Changing a nanobody against a GLPGLI family protein

The nanobody covers a broad surface of helices and neighboring loops on a GLPGLI family protein from Flavobacterium ardleyense. Structures and binding effects here are estimates from modeling, and none has been tested by experiment.

Target: MKRYHMKHIILFFLLVQSFLVFSQYKSGRIEYNLVIGHDEKLANDEKFKFVLESAIEGAKLISFDLVFNNESSFFKKKESLENENTGYAEAMSGAKDCYYNIKNGIEKIKQIDNYTGHFVIKYNDETKWELSEETKIIDNYICYKAISTQIVINSKSTFTHPVIAWYCPSIPFSYGPKGYTGLPGLILELQVRHIKWGATKISLSTENKIIDEPTKGKVVTEEEYKNIVIKGSPTF

Starting nanobody: DVQLQESGGGLVQAGGSLRLSCAASGSTLANMLVGWWRQAPGKEREFVARISPDGSIYLADSVKGRFTISIDSAENTLALQMNRLKPEDTAVYYCFALNRPLYWGQGTQVTVSS

Modelled complex:
Amino acid sequence: MKRYHMKHIILFFLLVQSFLVFSQYKSGRIEYNLVIGHDEKLANDEKFKFVLESAIEGAKLISFDLVFNNESSFFKKKESLENENTGYAEAMSGAKDCYYNIKNGIEKIKQIDNYTGHFVIKYNDETKWELSEETKIIDNYICYKAISTQIVINSKSTFTHPVIAWYCPSIPFSYGPKGYTGLPGLILELQVRHIKWGATKISLSTENKIIDEPTKGKVVTEEEYKNIVIKGSPTF
Amino acid sequence: DVQLQESGGGLVQAGGSLRLSCAASGSTLANMLVGWWRQAPGKEREFVARISPDGSIYLADSVKGRFTISIDSAENTLALQMNRLKPEDTAVYYCFALNRPLYWGQGTQVTVSS
Repeated sequence: MKRYHMKHIILFFLLVQSFLVFSQYKSGRIEYNLVIGHDEKLANDEKFKFVLESAIEGAKLISFDLVFNNESSFFKKKESLENENTGYAEAMSGAKDCYYNIKNGIEKIKQIDNYTGHFVIKYNDETKWELSEETKIIDNYICYKAISTQIVINSKSTFTHPVIAWYCPSIPFSYGPKGYTGLPGLILELQVRHIKWGATKISLSTENKIIDEPTKGKVVTEEEYKNIVIKGSPTF
Repeated sequence: DVQLQESGGGLVQAGGSLRLSCAASGSTLANMLVGWWRQAPGKEREFVARISPDGSIYLADSVKGRFTISIDSAENTLALQMNRLKPEDTAVYYCFALNRPLYWGQGTQVTVSS
């Protein structure tokens, strides 16, 4: 009885101490690479095969920063040299889109720039995660698998892509690449269909860092943005 | 759903010029990676030129200095100006647009006689 109670008390104290250590960090920066992988359906489509092969090579030159604190996060592609292949990788992955997320906020912000304008898109996106006990190690962190689906709606149909995230409870911030949030730890690897964002450098700080909300550009809802791009084309 | 329609192909003498057009509907070309590919009979499809959403232009080495690619945003059309044409430029030319899904036109024939 006394030995049994002492083991539970010691285990409880160790769990509490681990939790307190996690709360010491106030900000961080994660660098991610981009990997565009093989996809059987895309590779067997002769029209798409050449675009996919170019995108696979171009992705090797692309990386991202996720900067975050206890209040928000900002995800953006790092500046890099452009070549023939990087354009395909960027178009296929949406790599030039920036994402701003408020901690526990339902409303999210995506920033899109093209040569006709700058847009700040406000949208509500609450990804539904299925948690798993599967683990792997990323940069010496134990990560857990979570699964979701991406719903894609175009003018003719609705379809889904698998989403796999590996999140790290030791970094207790509910952020990730591409605006994915809501897991009990930072997402160190995200895969959507054949495209993967993987952490390559993790920098944590006990100092706070202010993260500015993107405000430059025309502020629109997702529906308003879709209407702008549709109205900009002739009807046949 | 994005639809692409090519026009402007035809028969031309070597050294001549042609201008291809690709009209798009269903979305503005400005938010897409757009360009041209070509395919000669019995050969694999070959990249010709493209414009990225940020306006960056890339041309295949075989056409640099001879071909020019542009977008008319008001008309939502993609153009390929082809100068100093050679018999090896003979092919069916396809326009394409990429923003997640890949869209292709039906193609327009360009024939360059010697």

Numbering runs sequentially along each chain, without an antibody scheme. Every change is in the binder's loops, CDR1 to CDR3. Each variant is made from, and compared with, the incumbent, the best design so far.

Q: What does P53S+R100G+L102Q do in CDR2 and CDR3?

A: It is predicted to strengthen binding and becomes the incumbent. Binder R100 only grazes the target, whereas glycine forms a backbone hydrogen bond with target A91, perhaps helped by its flexibility. S53 keeps proline's backbone bond to target Y115. Q102 stays against target F48 but leaves V51, which binder F96 picks up. No single change can take the credit.

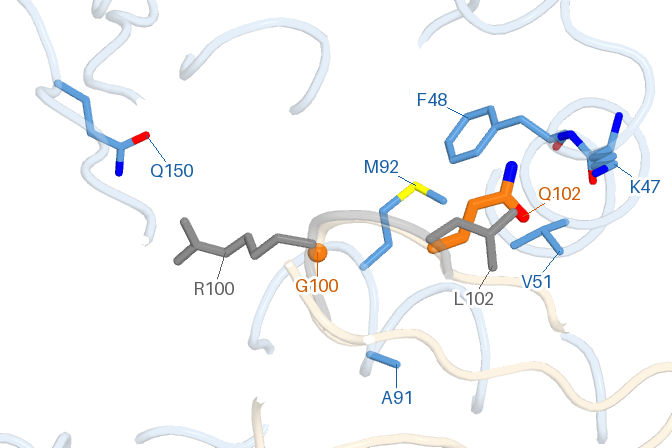
L102Q and R100G near target F48, V51 and A91, with old side chains gray, new ones orange and target residues blue. Throughout, dashed lines are the polar contacts of just the one model drawn; the discussion ignores those that don't recur across predictions.

Q: How does S27P+L33W+G55S fare in CDR1 and CDR2?

A: This variant is far less likely to bind, by the model, and has no reliable pose. Binder L33 normally rests on target G87, Y88 and A91, while S27 and G55 make only glancing contact. Tryptophan may be too bulky for that helix face, though the other changes could distort their loops.

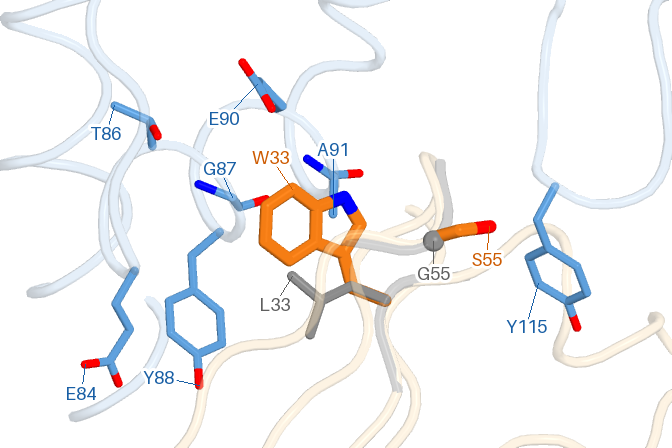
L33W and G55S near target G87, Y88, A91 and Y115, with the variant laid onto the earlier pose.

Q: What about S27I+S52N+Y58S, in the same loops?

A: Predicted binding weakens sharply. The pose shifts and none of the new residues holds a steady contact. Binder Y58 lies against target N83 and E84 in the incumbent, and serine is probably too short to replace it. Binder T28 also loses its backbone bond to target V229.

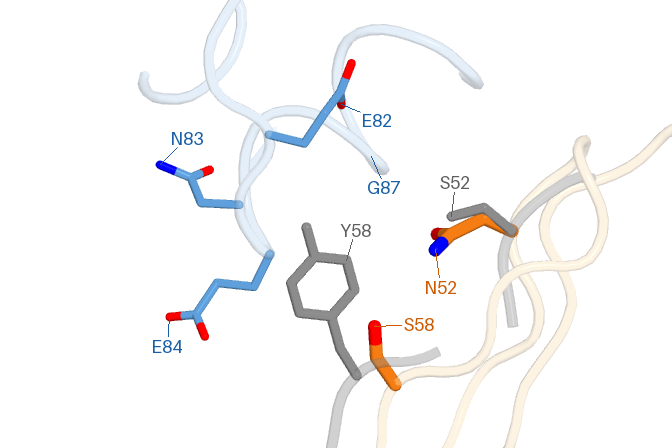
Y58S and S52N near target N83, E84 and G87.

Q: What happens with Y58R alone?

A: The change is predicted to boost binding and joins the incumbent. Like tyrosine, arginine lies against target N83 and E84. Its positive charge plausibly suits this acidic stretch, although no salt bridge appears. Elsewhere, binder Q102 and W104 gain hydrogen bonds to the backbone of target F48 and K47, respectively.

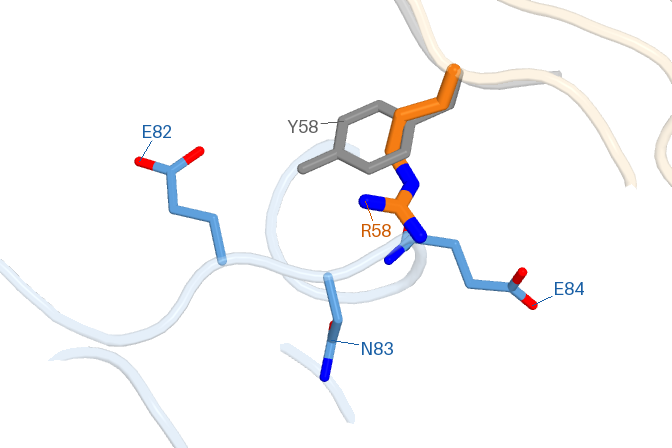
Y58R beside target E82, N83 and E84.

Q: What does T28S do in CDR1?

A: It diminishes predicted binding, so threonine stays. Serine keeps the backbone bond and packing with target V229 but loses contact with G232. Threonine's extra methyl group seems to help it fit this helix.

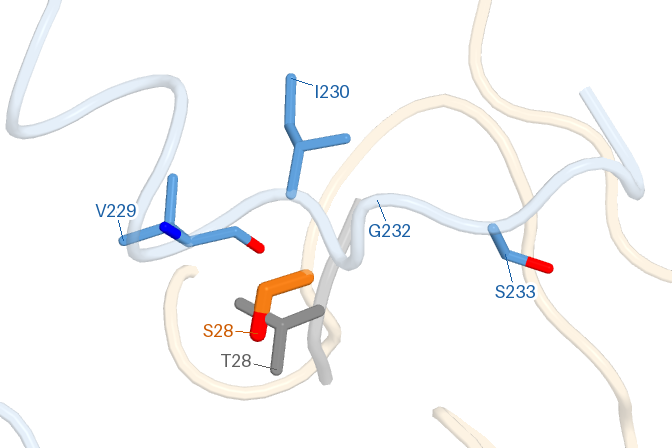
T28S near target V229 and G232.

Q: How does L29I+G55M+G100R, spanning all three loops, compare?

A: The model makes it much less likely to bind and cannot place it with confidence. Binder L29 and G55 only brush target Y115 in the incumbent, while G100 bonds to the backbone of target A91. The starting design docks with R100, so arginine alone is a doubtful explanation. The other changes may disturb loop shape.

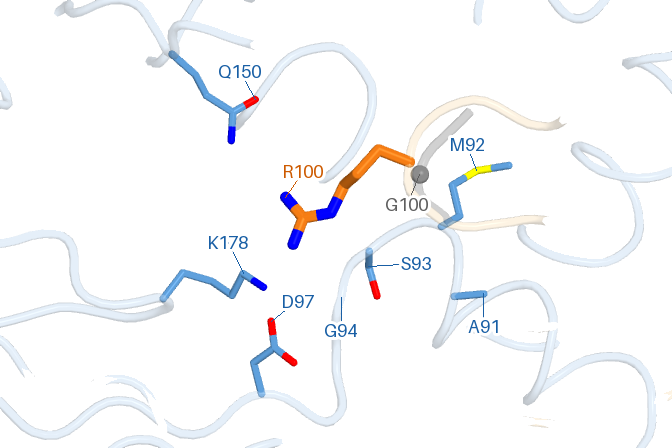
G100R near target A91, M92 and Q150.

Q: What comes of G26Q+A30G+S53N in CDR1 and CDR2?

A: A large loss of binding is predicted. Q26 lacks glycine's backbone bond to target S233. G30 gives up alanine's bond to target Y115 and its close fit against Y115 and T116. N53 preserves its backbone bond to target Y115, so the visible losses lie in CDR1, though no change is isolated.

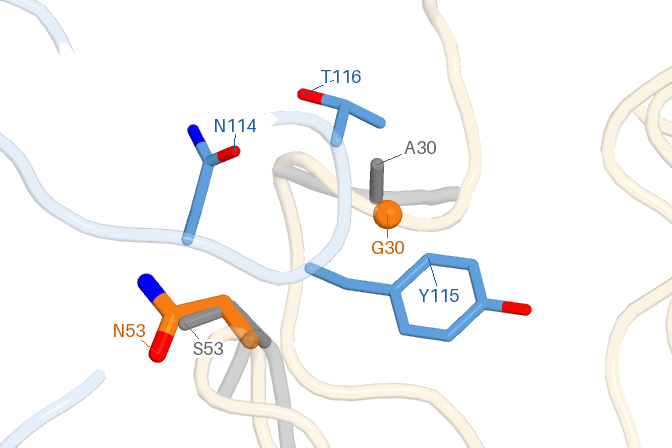
A30G and S53N near target N114, Y115 and T116.

Q: What does L29V+N31W+L33F do within CDR1?

A: It is predicted to weaken binding greatly. Binder N31 hydrogen-bonds to target N114 and Y225, but tryptophan trades those bonds for a backbone bond to Y115. F33 keeps leucine's partners, and V29 only skims the target. The pose moves and binder T28 loses its bond to target V229, suggesting that the bulkier loop seats poorly.

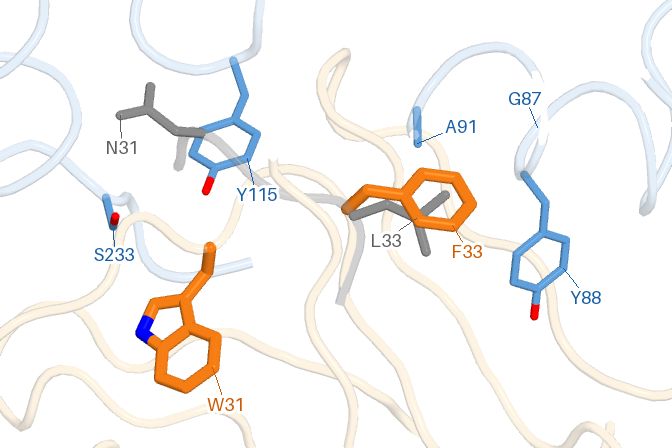
N31W and L33F near target Y88, A91 and Y115, with the old binder laid onto the new pose.

Q: And G26A+S27D+N31D, also in CDR1?

A: Binding is far less likely, by the model, and no dependable pose emerges. In the incumbent, binder G26 and S27 make backbone bonds to target S233. Aspartate at 31 matches asparagine's size but lacks its hydrogen-bond donor, which could matter beside target N114 and Y225. Each change remains a suspect.

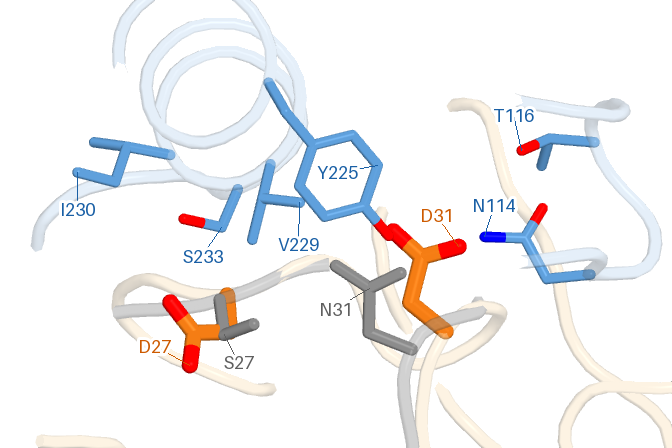
N31D and S27D near target N114, Y225 and S233, with the variant laid onto the earlier pose.

Q: What is the effect of N31R by itself?

A: Predicted binding falls steeply. Arginine leaves target N114, Y225 and V229 to pack on I112 and form a salt bridge with D97, close to the like-charged K110. Together with the tryptophan and aspartate variants, this suggests the site favors a compact, neutral amide.

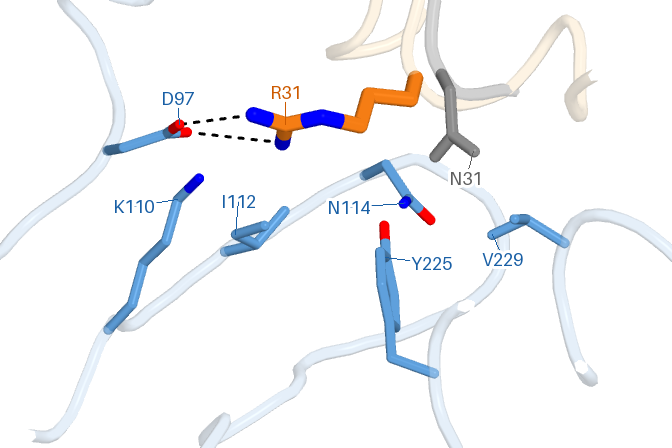
N31R among target D97, K110, N114 and Y225.

Q: How does S53D fare in CDR2?

A: It is predicted to diminish binding substantially. Aspartate keeps the backbone bond to target Y115 and adds a salt bridge with K96, while binder R58 loses contact with target N83. The contacts do not explain so large a drop, though a second negative charge beside binder D54 may be costly.

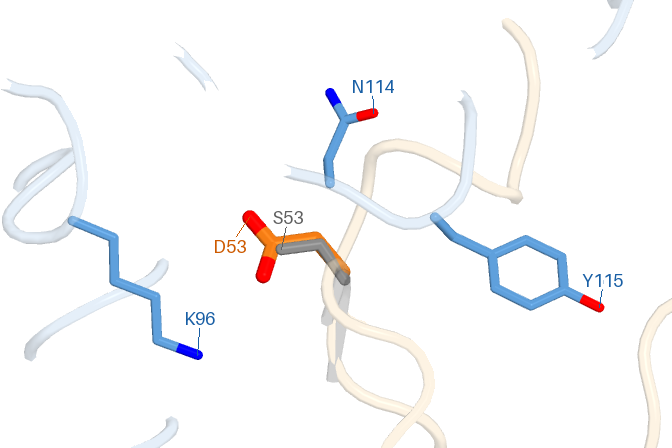
S53D near target K96, N114 and Y115.

Q: What does R58Y+L98I+Q102L do in CDR2 and CDR3?

A: Predicted binding is essentially unchanged, and the incumbent stands. Y58 has only a light hold on target N83 and E84. I98 keeps target Y88 and A91 but loses M92. L102 still covers target F48 and V51 without glutamine's hydrogen bond. These losses may be minor, or offset by a more hydrophobic fit.

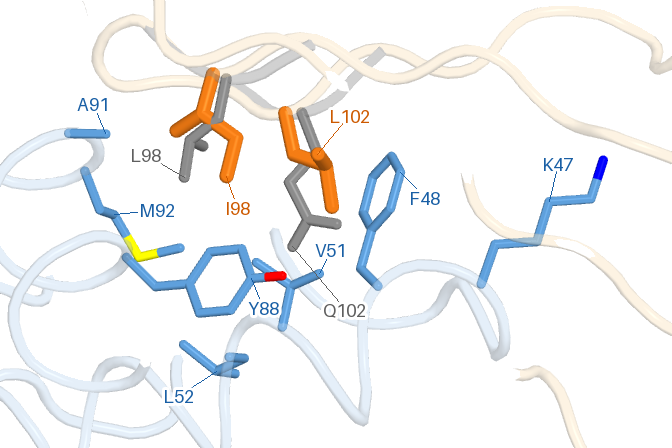
L98I and Q102L near target F48, V51, Y88 and M92.

Q: What follows from R50M in CDR2?

A: The binder becomes much less likely to bind, by the model, and its pose is uncertain. Binder R50 hydrogen-bonds to the backbone of target N83 and E84 and packs against E84 and Y88. Methionine offers length but no side-chain donors, so those polar contacts probably anchor the loop.

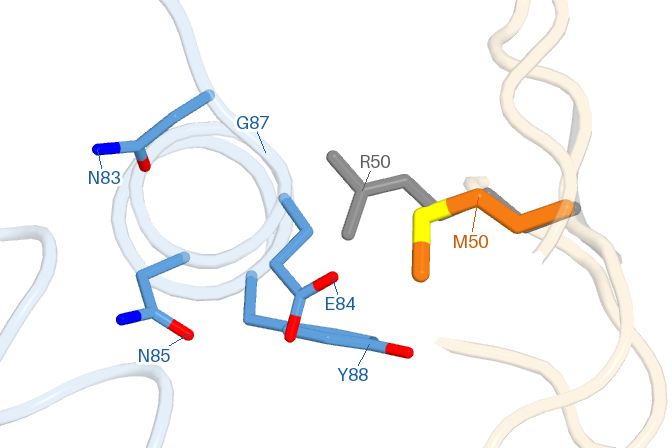
R50M near target N83, E84 and Y88, with the variant laid onto the earlier pose.

Q: And S52Q, nearby?

A: It leaves predicted binding about level and is not kept. Serine just reaches target Y115. The longer glutamine also brushes target G87, E90 and K96, apparently finding room but no firm partner.

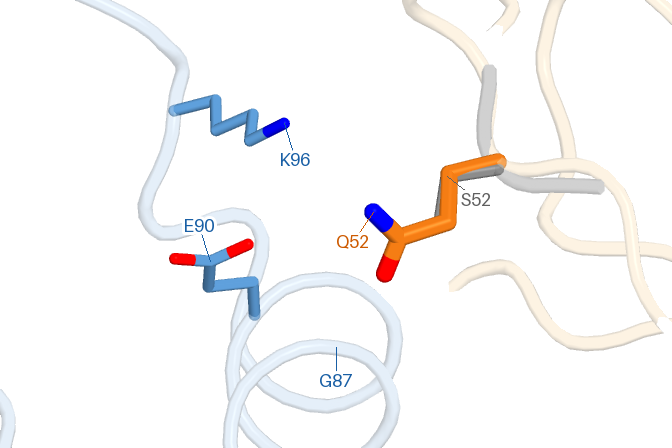
S52Q near target G87, E90 and K96.

Q: What does L33I do in CDR1?

A: It is predicted to weaken binding severely, leaving no trustworthy pose. Isoleucine has leucine's size but branches closer to the backbone, which may spoil the fit against target G87, Y88 and A91. The tryptophan and phenylalanine variants also fare poorly, but only this one isolates the position.

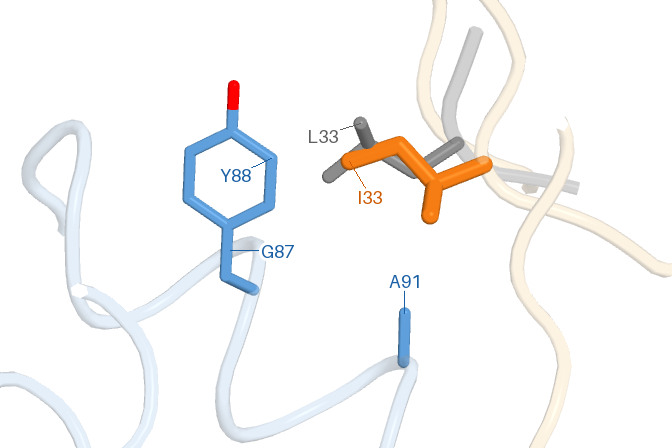
L33I beside target G87, Y88 and A91.

Q: How does S56K fare in CDR2?

A: The variant is more likely to bind, by the model, and becomes the incumbent. Serine has no lasting contact, whereas lysine reaches target E82 and forms a salt bridge. That gain appears to outweigh the nearby positive charge of target K96 and the lost packing of binder T28 and A30 on target G232 and T116.

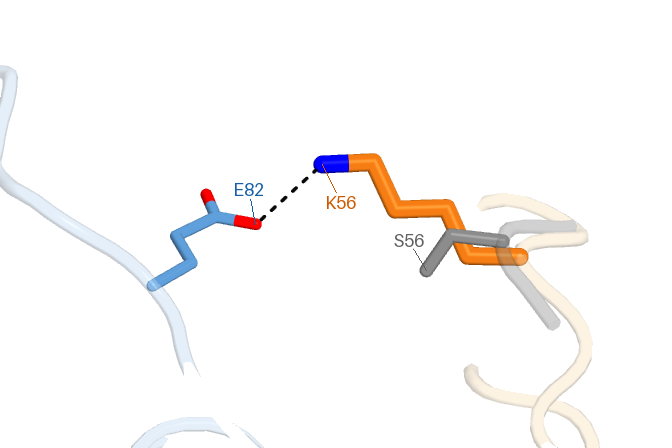
S56K beside target E82.

The best design overall carries P53S+S56K+Y58R+R100G+L102Q. It is far more likely to bind than the starting design, by the model, and its interface is predicted with confidence.

Final nanobody: DVQLQESGGGLVQAGGSLRLSCAASGSTLANMLVGWWRQAPGKEREFVARISSDGKIRLADSVKGRFTISIDSAENTLALQMNRLKPEDTAVYYCFALNGPQYWGQGTQVTVSS

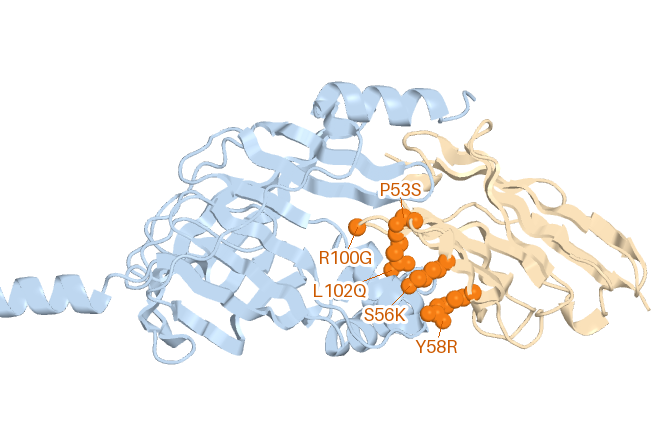
The final complex, with the target pale blue, the binder pale orange and the changed side chains as orange spheres.

What does this target want from a binder? The predictions favor hydrophobic cover for the helix bearing target Y88 and A91, supplied by binder L33, F96 and L98, with leucine's particular shape at 33. The adjoining acidic stretch, target E82 to E84, suits long, positive side chains: binder R50, K56 and R58.

In CDR1, they favor asparagine at 31 for target N114 and Y225, and threonine at 28 against target V229. Binder A30 and S53 hold target Y115 through backbone bonds, as G100 holds target A91, though their separate benefits are unproven. Binder position 102 appears to accept glutamine or leucine against target F48 and V51, and position 52 has room for glutamine.

The predictions argue against reshaping position 33, removing the donors at 50, and placing arginine at 31 or aspartate at 53. Those last two changes each add a salt bridge yet sharply lower predicted binding, so a new charge pair seems most useful where, as at 56, it comes from an otherwise idle position.